Designing a minibinder against a spider Integrase_H2C2 domain protein

This site on the Integrase_H2C2 domain-containing protein of Trichonephila inaurata madagascariensis poses a problem of mixed chemistry. Its helices set positively charged arginines beside small hydrophobic side chains, and its loops add serines. A binder has to cover the nonpolar surface without stranding the polar groups that it pulls out of water. All structures and binding outcomes here come from computation, and none has been measured.

Target sequence: MAREQQKDSQLQDILAGSCPSSLVLQPFPVGQPPITLHCDVSTDHIRPFVPVIFRWEIFNNLHALSRPGVRASLKMVAERYVWPAMRQDVALWARTCLQCQSSKVARHTRSEIGKFELPSSRF

Starting binder, a helical protein of 94 residues: SREERIRELLEEALAAETKEEREEILRELEEELKGYEEWEHVMNRLRELVEEAANITELAEESESEEWARDLRELAEDTRDEAKEVLAKAIAAQ

In silico complex, binder last:
Amino acid sequence: MAREQQKDSQLQDILAGSCPSSLVLQPFPVGQPPITLHCDVSTDHIRPFVPVIFRWEIFNNLHALSRPGVRASLKMVAERYVWPAMRQDVALWARTCLQCQSSKVARHTRSEIGKFELPSSRF
Amino acid sequence: SREERIRELLEEALAAETKEEREEILRELEEELKGYEEWEHVMNRLRELVEEAANITELAEESESEEWARDLRELAEDTRDEAKEVLAKAIAAQ
């Protein structure tokens, strides 16, 4: 995670002050040899900033455990992680989860090509 | 009062149906918040919450599942309530 933060353009824009954000990011040394991990300290819990490339994987790993509703999914993710517009990403991904939707009548969505295709994330 | 106007502007921004209307109200809200302690940080947070609430509401309206639509509407309401709490704390800090 810390190494991918260095490549994440959204994080770099926030750190440079060129992108307004409500996050309060502070650097923390992690690992051996130490590398900087940026975390949000705006709340009582220190949470790492998640690079864009890991956001879906984190959501999917937590959501797949019990397939909870959107609010419960957000709670599971938000207690450990932070990123900009996280609520709407989780809302979108939970809504488009094919396994959660398969308990409904399947007449409005049918994917024959890729059951593992990631939903499009646009923010 | 200035505080009453600020609260009214947030309510209007949260209720705005179009992005253009929402952005105009948020610009007005920003002008009223200038001079408050930490106003830039507060405004950044309010913009984020207002935008997220609107986007989640849109996802709820697009949902063909009534169960998902209800869940999404509840999340949007939670998001709007958080925006009101952020503002209330900023006013109280004055």

The binder faces the target with helices 3 and 4. Each mutant is made from, and compared with, the best design so far, called the working design. Changes are always in the binder, and the residues they contact belong to the target.

1. D71N+L75F+T79E alters helix 4, where Asp71 hydrogen-bonds to the backbone of target Val70, Leu75 lies against Arg71 and Thr79 hydrogen-bonds to Arg87. Predicted affinity falls sharply. The mutant has no reliable modelled placement, and the effects of the three changes cannot be separated.

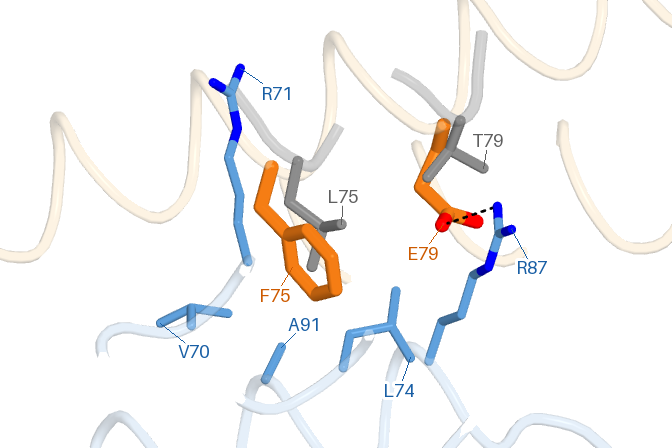
L75F and T79E near target Val70, Arg71, Leu74, Arg87 and Ala91, with old side chains gray, new ones orange and target residues blue. Here and below, any dashes link polar atoms that lie close in one sampled model; the text goes by what most predictions agree on, which may be fewer bonds.

2. E67D shortens a helix 4 glutamate that only grazes target Lys104. The mutant ranks about level with the working design. Asp67 makes no lasting contact, so the original one probably contributes little.

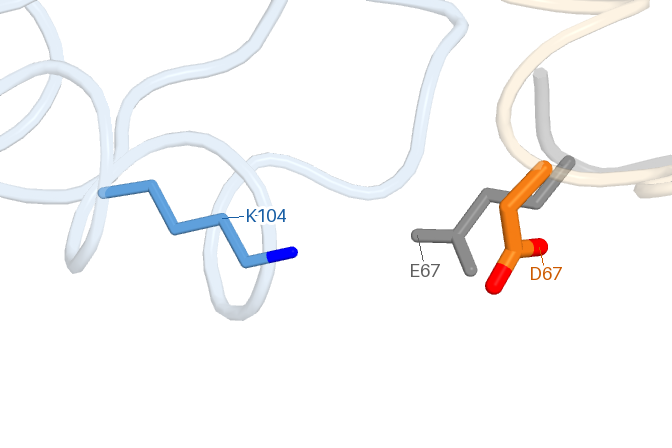
E67D beside target Lys104.

3. R45S+I56T+E74M replaces Arg45, which rests on target Ser22 near the like charge of Arg87; Ile56, which lies against Arg87 and Gln88; and Glu74, which forms a salt bridge with Arg71. The combination badly underperforms in silico. No dependable complex emerges, though losing nonpolar bulk and a charge pair together is a plausible cause.

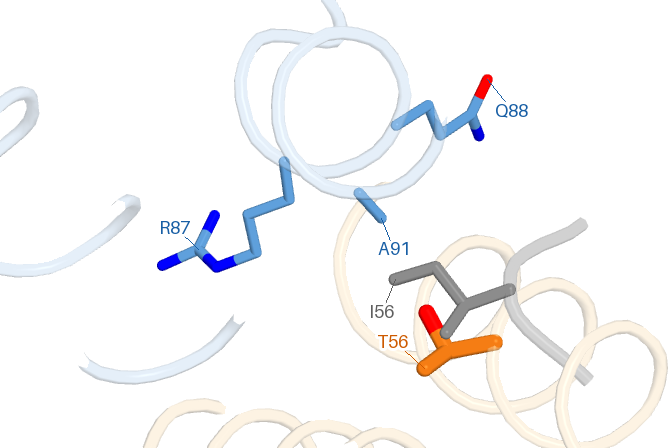
I56T with target Arg87, Gln88 and Ala91.

4. E52D shortens a helix 3 glutamate that touches target Ala85 and Arg87 and hydrogen-bonds to the Arg87 backbone. Predicted affinity rises, and this becomes the working design. Asp52 sits against Arg87 and Gln88 and hydrogen-bonds to Gln88, which binder Ile56 no longer touches. The shorter side chain may fit this polar spot better while keeping a negative charge near the arginine.

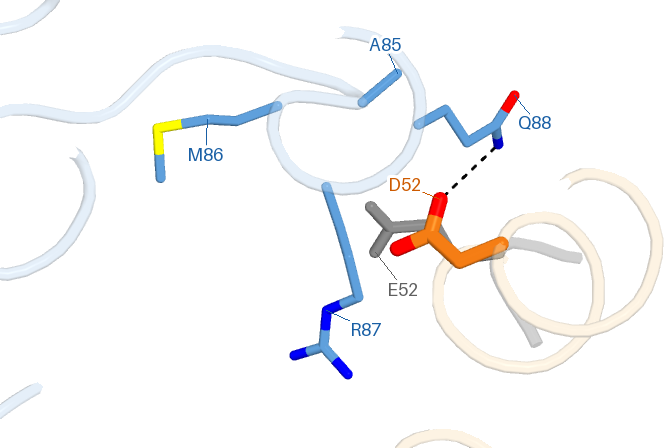
E52D among target Ala85, Met86, Arg87 and Gln88.

5. D52H+W68L+D78Q replaces the new aspartate and two helix 4 residues: Trp68, which covers target Gly69, Val70, Ala94, Cys100 and Lys104, and Asp78, which pairs with Arg71. The mutant ranks far worse. Its position on the target is uncertain, but removing two acids from beside arginines may well be costly.

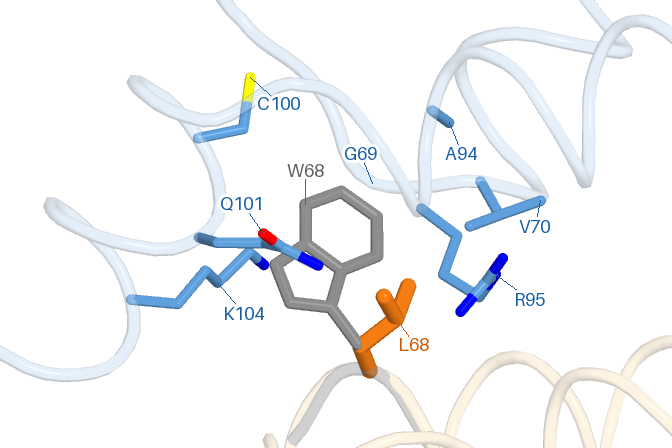
W68L, laid onto the earlier design's pose, with target Val70, Ala94, Arg95, Cys100 and Lys104.

6. R45T+E51Q+N55T alters helix 3, where Arg45 meets target Ser22, Glu51 brushes Gln88 and Asn55 lies against Gln88. Predicted affinity holds steady, and the changes are not kept. Thr45 still touches Ser22, Gln51 remains marginal and Thr55 hydrogen-bonds to Gln88. Target Arg87 gains a salt bridge with binder Asp52 but loses contact with binder Leu75 and Thr79, so gains and losses may cancel.

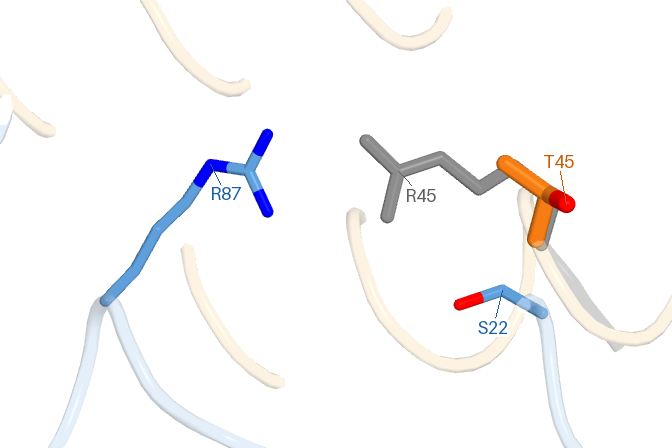
R45T with target Ser22 and Arg87.

7. L75F, now alone, enlarges a leucine that lies against target Arg71 and Arg87. The ranking is essentially unchanged, so Leu75 stays. The ring reaches further, to Val70, Leu74 and Ala91, while binder Thr79 stops packing against Arg87. There is evidently room for phenylalanine, but wider contact alone brings no predicted gain.

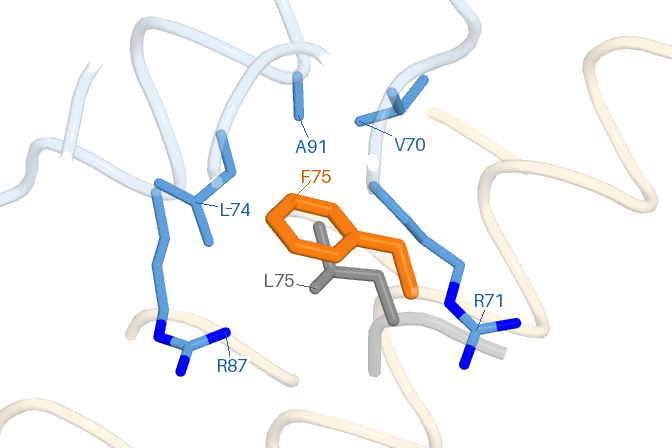
L75F with target Val70, Arg71, Leu74, Arg87 and Ala91.

8. W68Q exchanges the tryptophan over target Val70, Ala94 and Cys100 for a smaller, polar residue. The mutant performs about as well in silico and is not adopted. Gln68 lies against Arg95 and hydrogen-bonds to its backbone. Elsewhere, the backbone of binder Glu62 gains a bond to Arg95, and binder Glu48 loses its bond to the Ser22 backbone. The new polar contacts may make up for the missing ring.

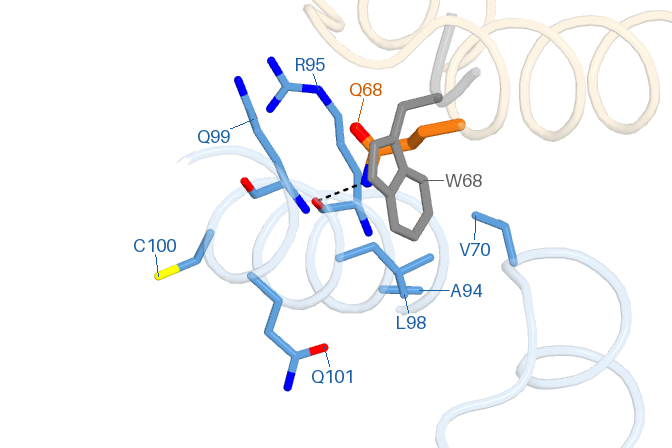
W68Q near target Val70, Ala94, Arg95 and Cys100.

9. E48I puts a hydrophobic residue in place of the helix 3 glutamate that hydrogen-bonds to both the side chain and the backbone of target Ser22. Predicted affinity falls steeply. No trustworthy binding arrangement is found. Isoleucine's side chain cannot form either bond, which suggests that Glu48 anchors the binder to this loop.

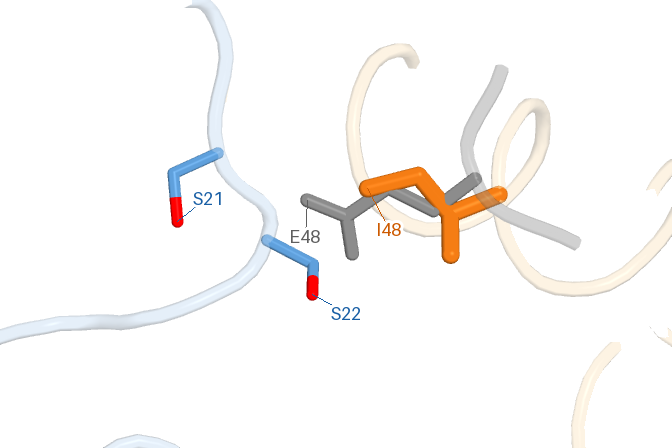
E48I beside target Ser21 and Ser22.

10. E67D+W68Y+D78Q alters Glu67, which in the working design forms salt bridges with target Lys104 and Arg107, along with Trp68 over the Val70 patch and Asp78 opposite Arg71. The mutant ranks much worse and cannot be placed with confidence. It shares D78Q with mutant 5, which casts suspicion on that change without isolating it.

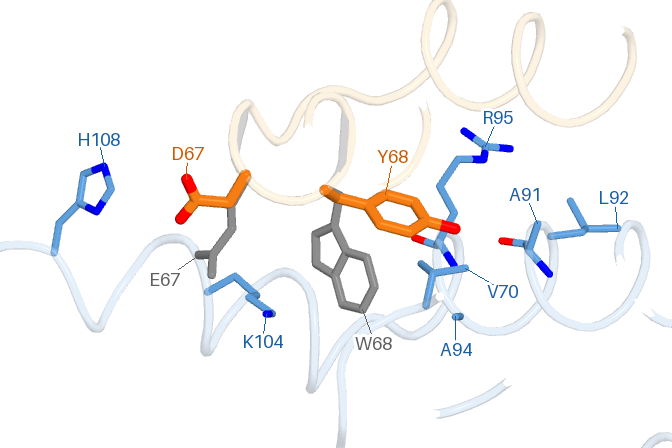
W68Y and E67D, laid onto the earlier design's pose, with target Val70, Ala94, Arg95 and Lys104.

11. D78I replaces only the aspartate that pairs with target Arg71. In silico, the mutant underperforms by a wide margin. Ile78 still touches the arginine but cannot balance its charge. The lost salt bridge is the likely cause, consistent with both mutants that carry D78Q.

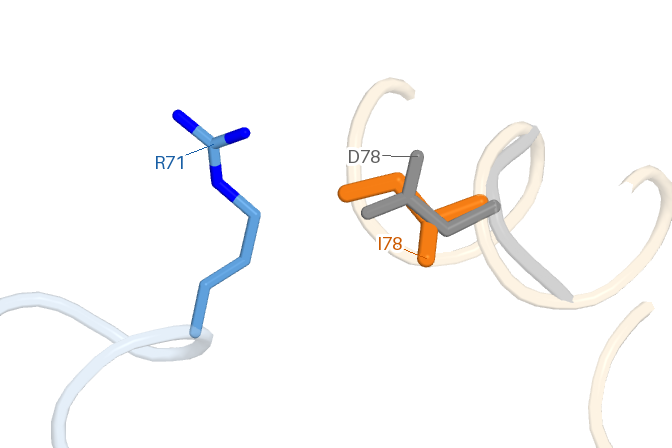
D78I facing target Arg71.

12. H41Y+L75F+T79S alters His41 on target Ser22, Leu75 on Arg71 and Arg87, and Thr79, which touches and hydrogen-bonds to Arg87. The mutant outperforms the working design in silico and replaces it. Tyr41 stays on Ser22, Phe75 again extends to Val70, Leu74 and Ala91, and Ser79 keeps the hydrogen bond. Binder Ile56 regains Gln88, while binder Leu72 leaves Val70. Since L75F alone is neutral, the gain presumably needs at least one of its companions; the smaller serine might give the ring space.

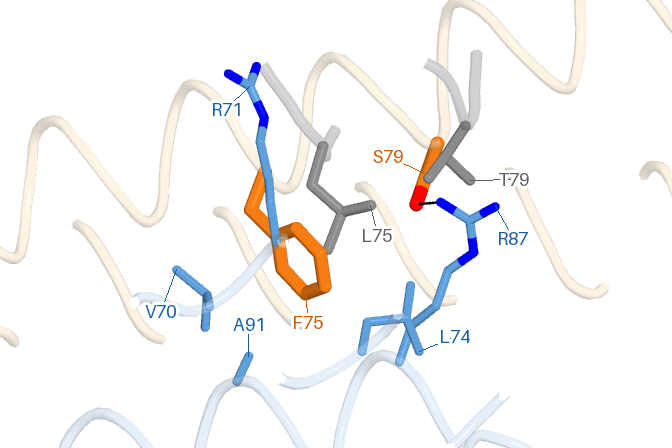
L75F and T79S with target Val70, Arg71, Leu74, Arg87 and Ala91.

13. F75Y+V86W+K89I adds a hydroxyl to the ring nestled among target Val70, Leu74 and Ala91, and replaces two helix 4 residues that have no persistent target contact. Predicted affinity falls a long way, and the model gives no reliable complex. A buried hydroxyl or an oversized tryptophan could be responsible, but neither is tested alone.

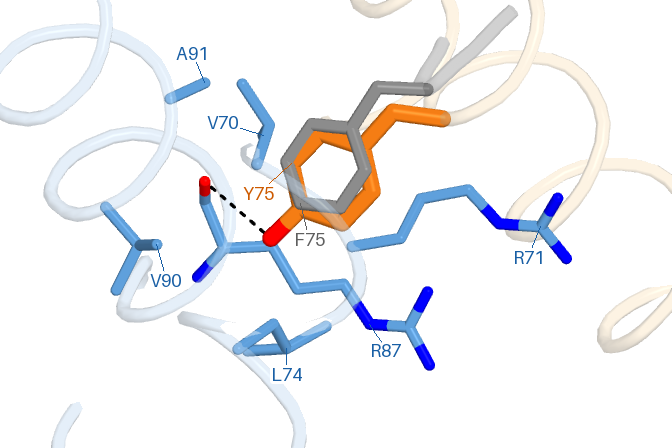
F75Y among target Val70, Arg71, Leu74, Arg87, Val90 and Ala91.

14. E3D+S63T+E67D alters Glu3 in helix 1, which has no steady target contact; Ser63, a loop residue that skims target Arg95; and Glu67, which now simply rests on Lys104. The mutant ranks better and becomes the working design. Thr63 lies against Arg95 and hydrogen-bonds to it, Asp67 only brushes Lys104 and Arg107, and Asp3 stays out of the interface. The threonine contact is the most visible explanation, though its share is not isolated.

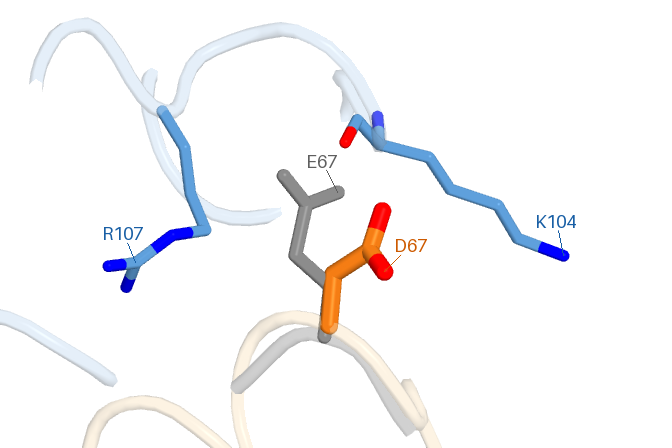
E67D with target Lys104 and Arg107.

15. R47E+E62Y+A90I replaces Arg47 and Glu62 in helix 3, which lightly touch target Pro20 and Arg95 respectively, and Ala90 in helix 4, which sits against Phe123. Predicted affinity falls heavily. Glu47 and Ile90 hold no steady contacts, and Tyr62 bonds to Arg95 through its own backbone. Binder Trp68 picks up Val70, but binder Thr63 no longer packs against Arg95. Looser packing at Phe123 and Arg95 may account for the drop.

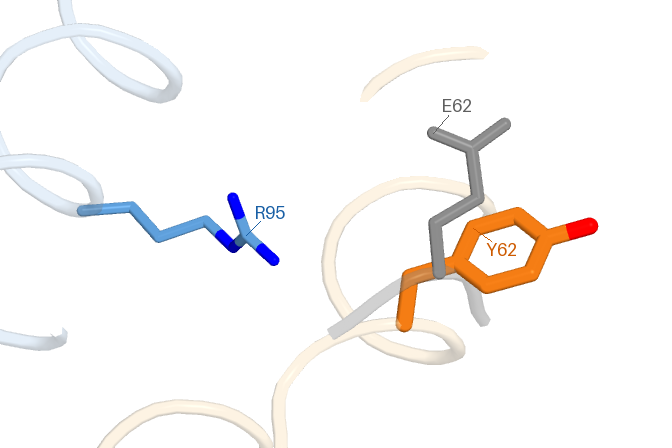
E62Y beside target Arg95.

16. E38L+Y41Q+D52G replaces Glu38, a loop residue that pairs with target Arg122 and touches Phe123; Tyr41, which now covers Ser22, Val24 and Phe123; and Asp52, which contacts Arg87 and Gln88. The mutant ranks far worse. Leu38 loses steady contact, Gln41 merely grazes Val24 and Gly52 hardly reaches Gln88, although binder Trp68 gains Val70. Giving up a salt bridge, aromatic packing and a hydrogen bond at once probably explains the result.

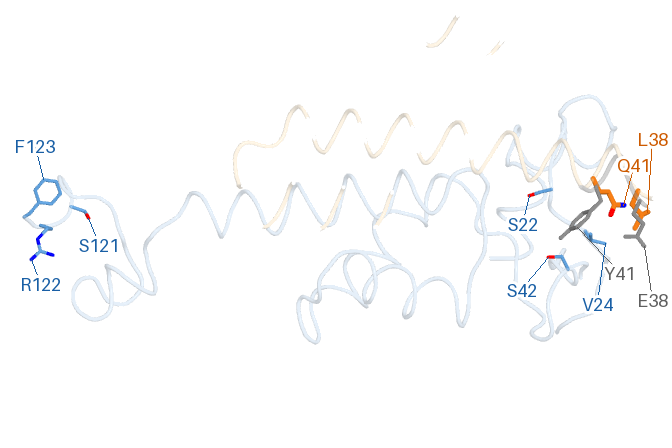
Y41Q and E38L with target Ser22, Val24, Arg122 and Phe123.

The best design overall is mutant 14, carrying E3D+H41Y+E52D+S63T+E67D+L75F+T79S. It ranks far better than the starting binder, and its interface is predicted with confidence.

Final sequence: SRDERIRELLEEALAAETKEEREEILRELEEELKGYEEWEYVMNRLRELVEDAANITELAEETESEDWARDLREFAEDSRDEAKEVLAKAIAAQ

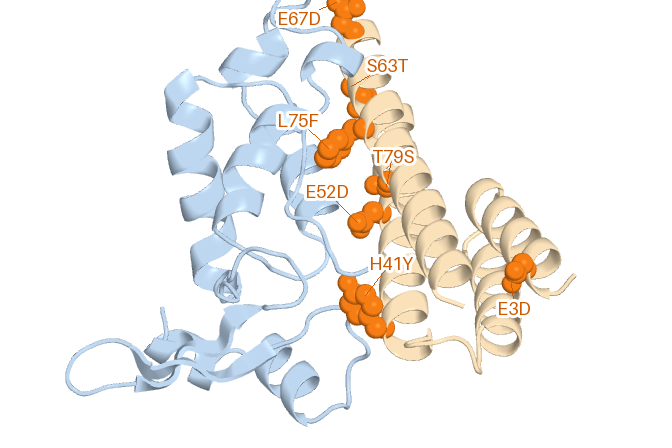
The final complex, with the target pale blue, the binder pale orange and side chains that differ from the start shown as orange spheres.

The predictions favor a binder that meets this target's polar groups with well-placed acids. Single changes give the firmest support: binder Glu48 on target Ser22, Asp78 on Arg71, and aspartate in preference to glutamate at position 52, beside Arg87 and Gln88. In the final model, binder Glu38, Asp71 and Glu82 also pair with target Arg122, Arg107 and Arg87, respectively.

Evidence for the remaining positions comes mostly from combined changes. It favors small hydroxyl side chains at binder positions 63 and 79, facing target Arg95 and Arg87. It also favors phenylalanine at 75, against target Val70, Leu74 and Ala91, and tyrosine at 41, which joins binder Ala90 in covering target Phe123. Binder positions 45, 67 and 68 tolerate some substitution.

Above all, the predictions argue against trading the acids at binder positions 48 and 78 for hydrophobic residues. They also caution against assuming that a larger contact surface is enough to improve a design.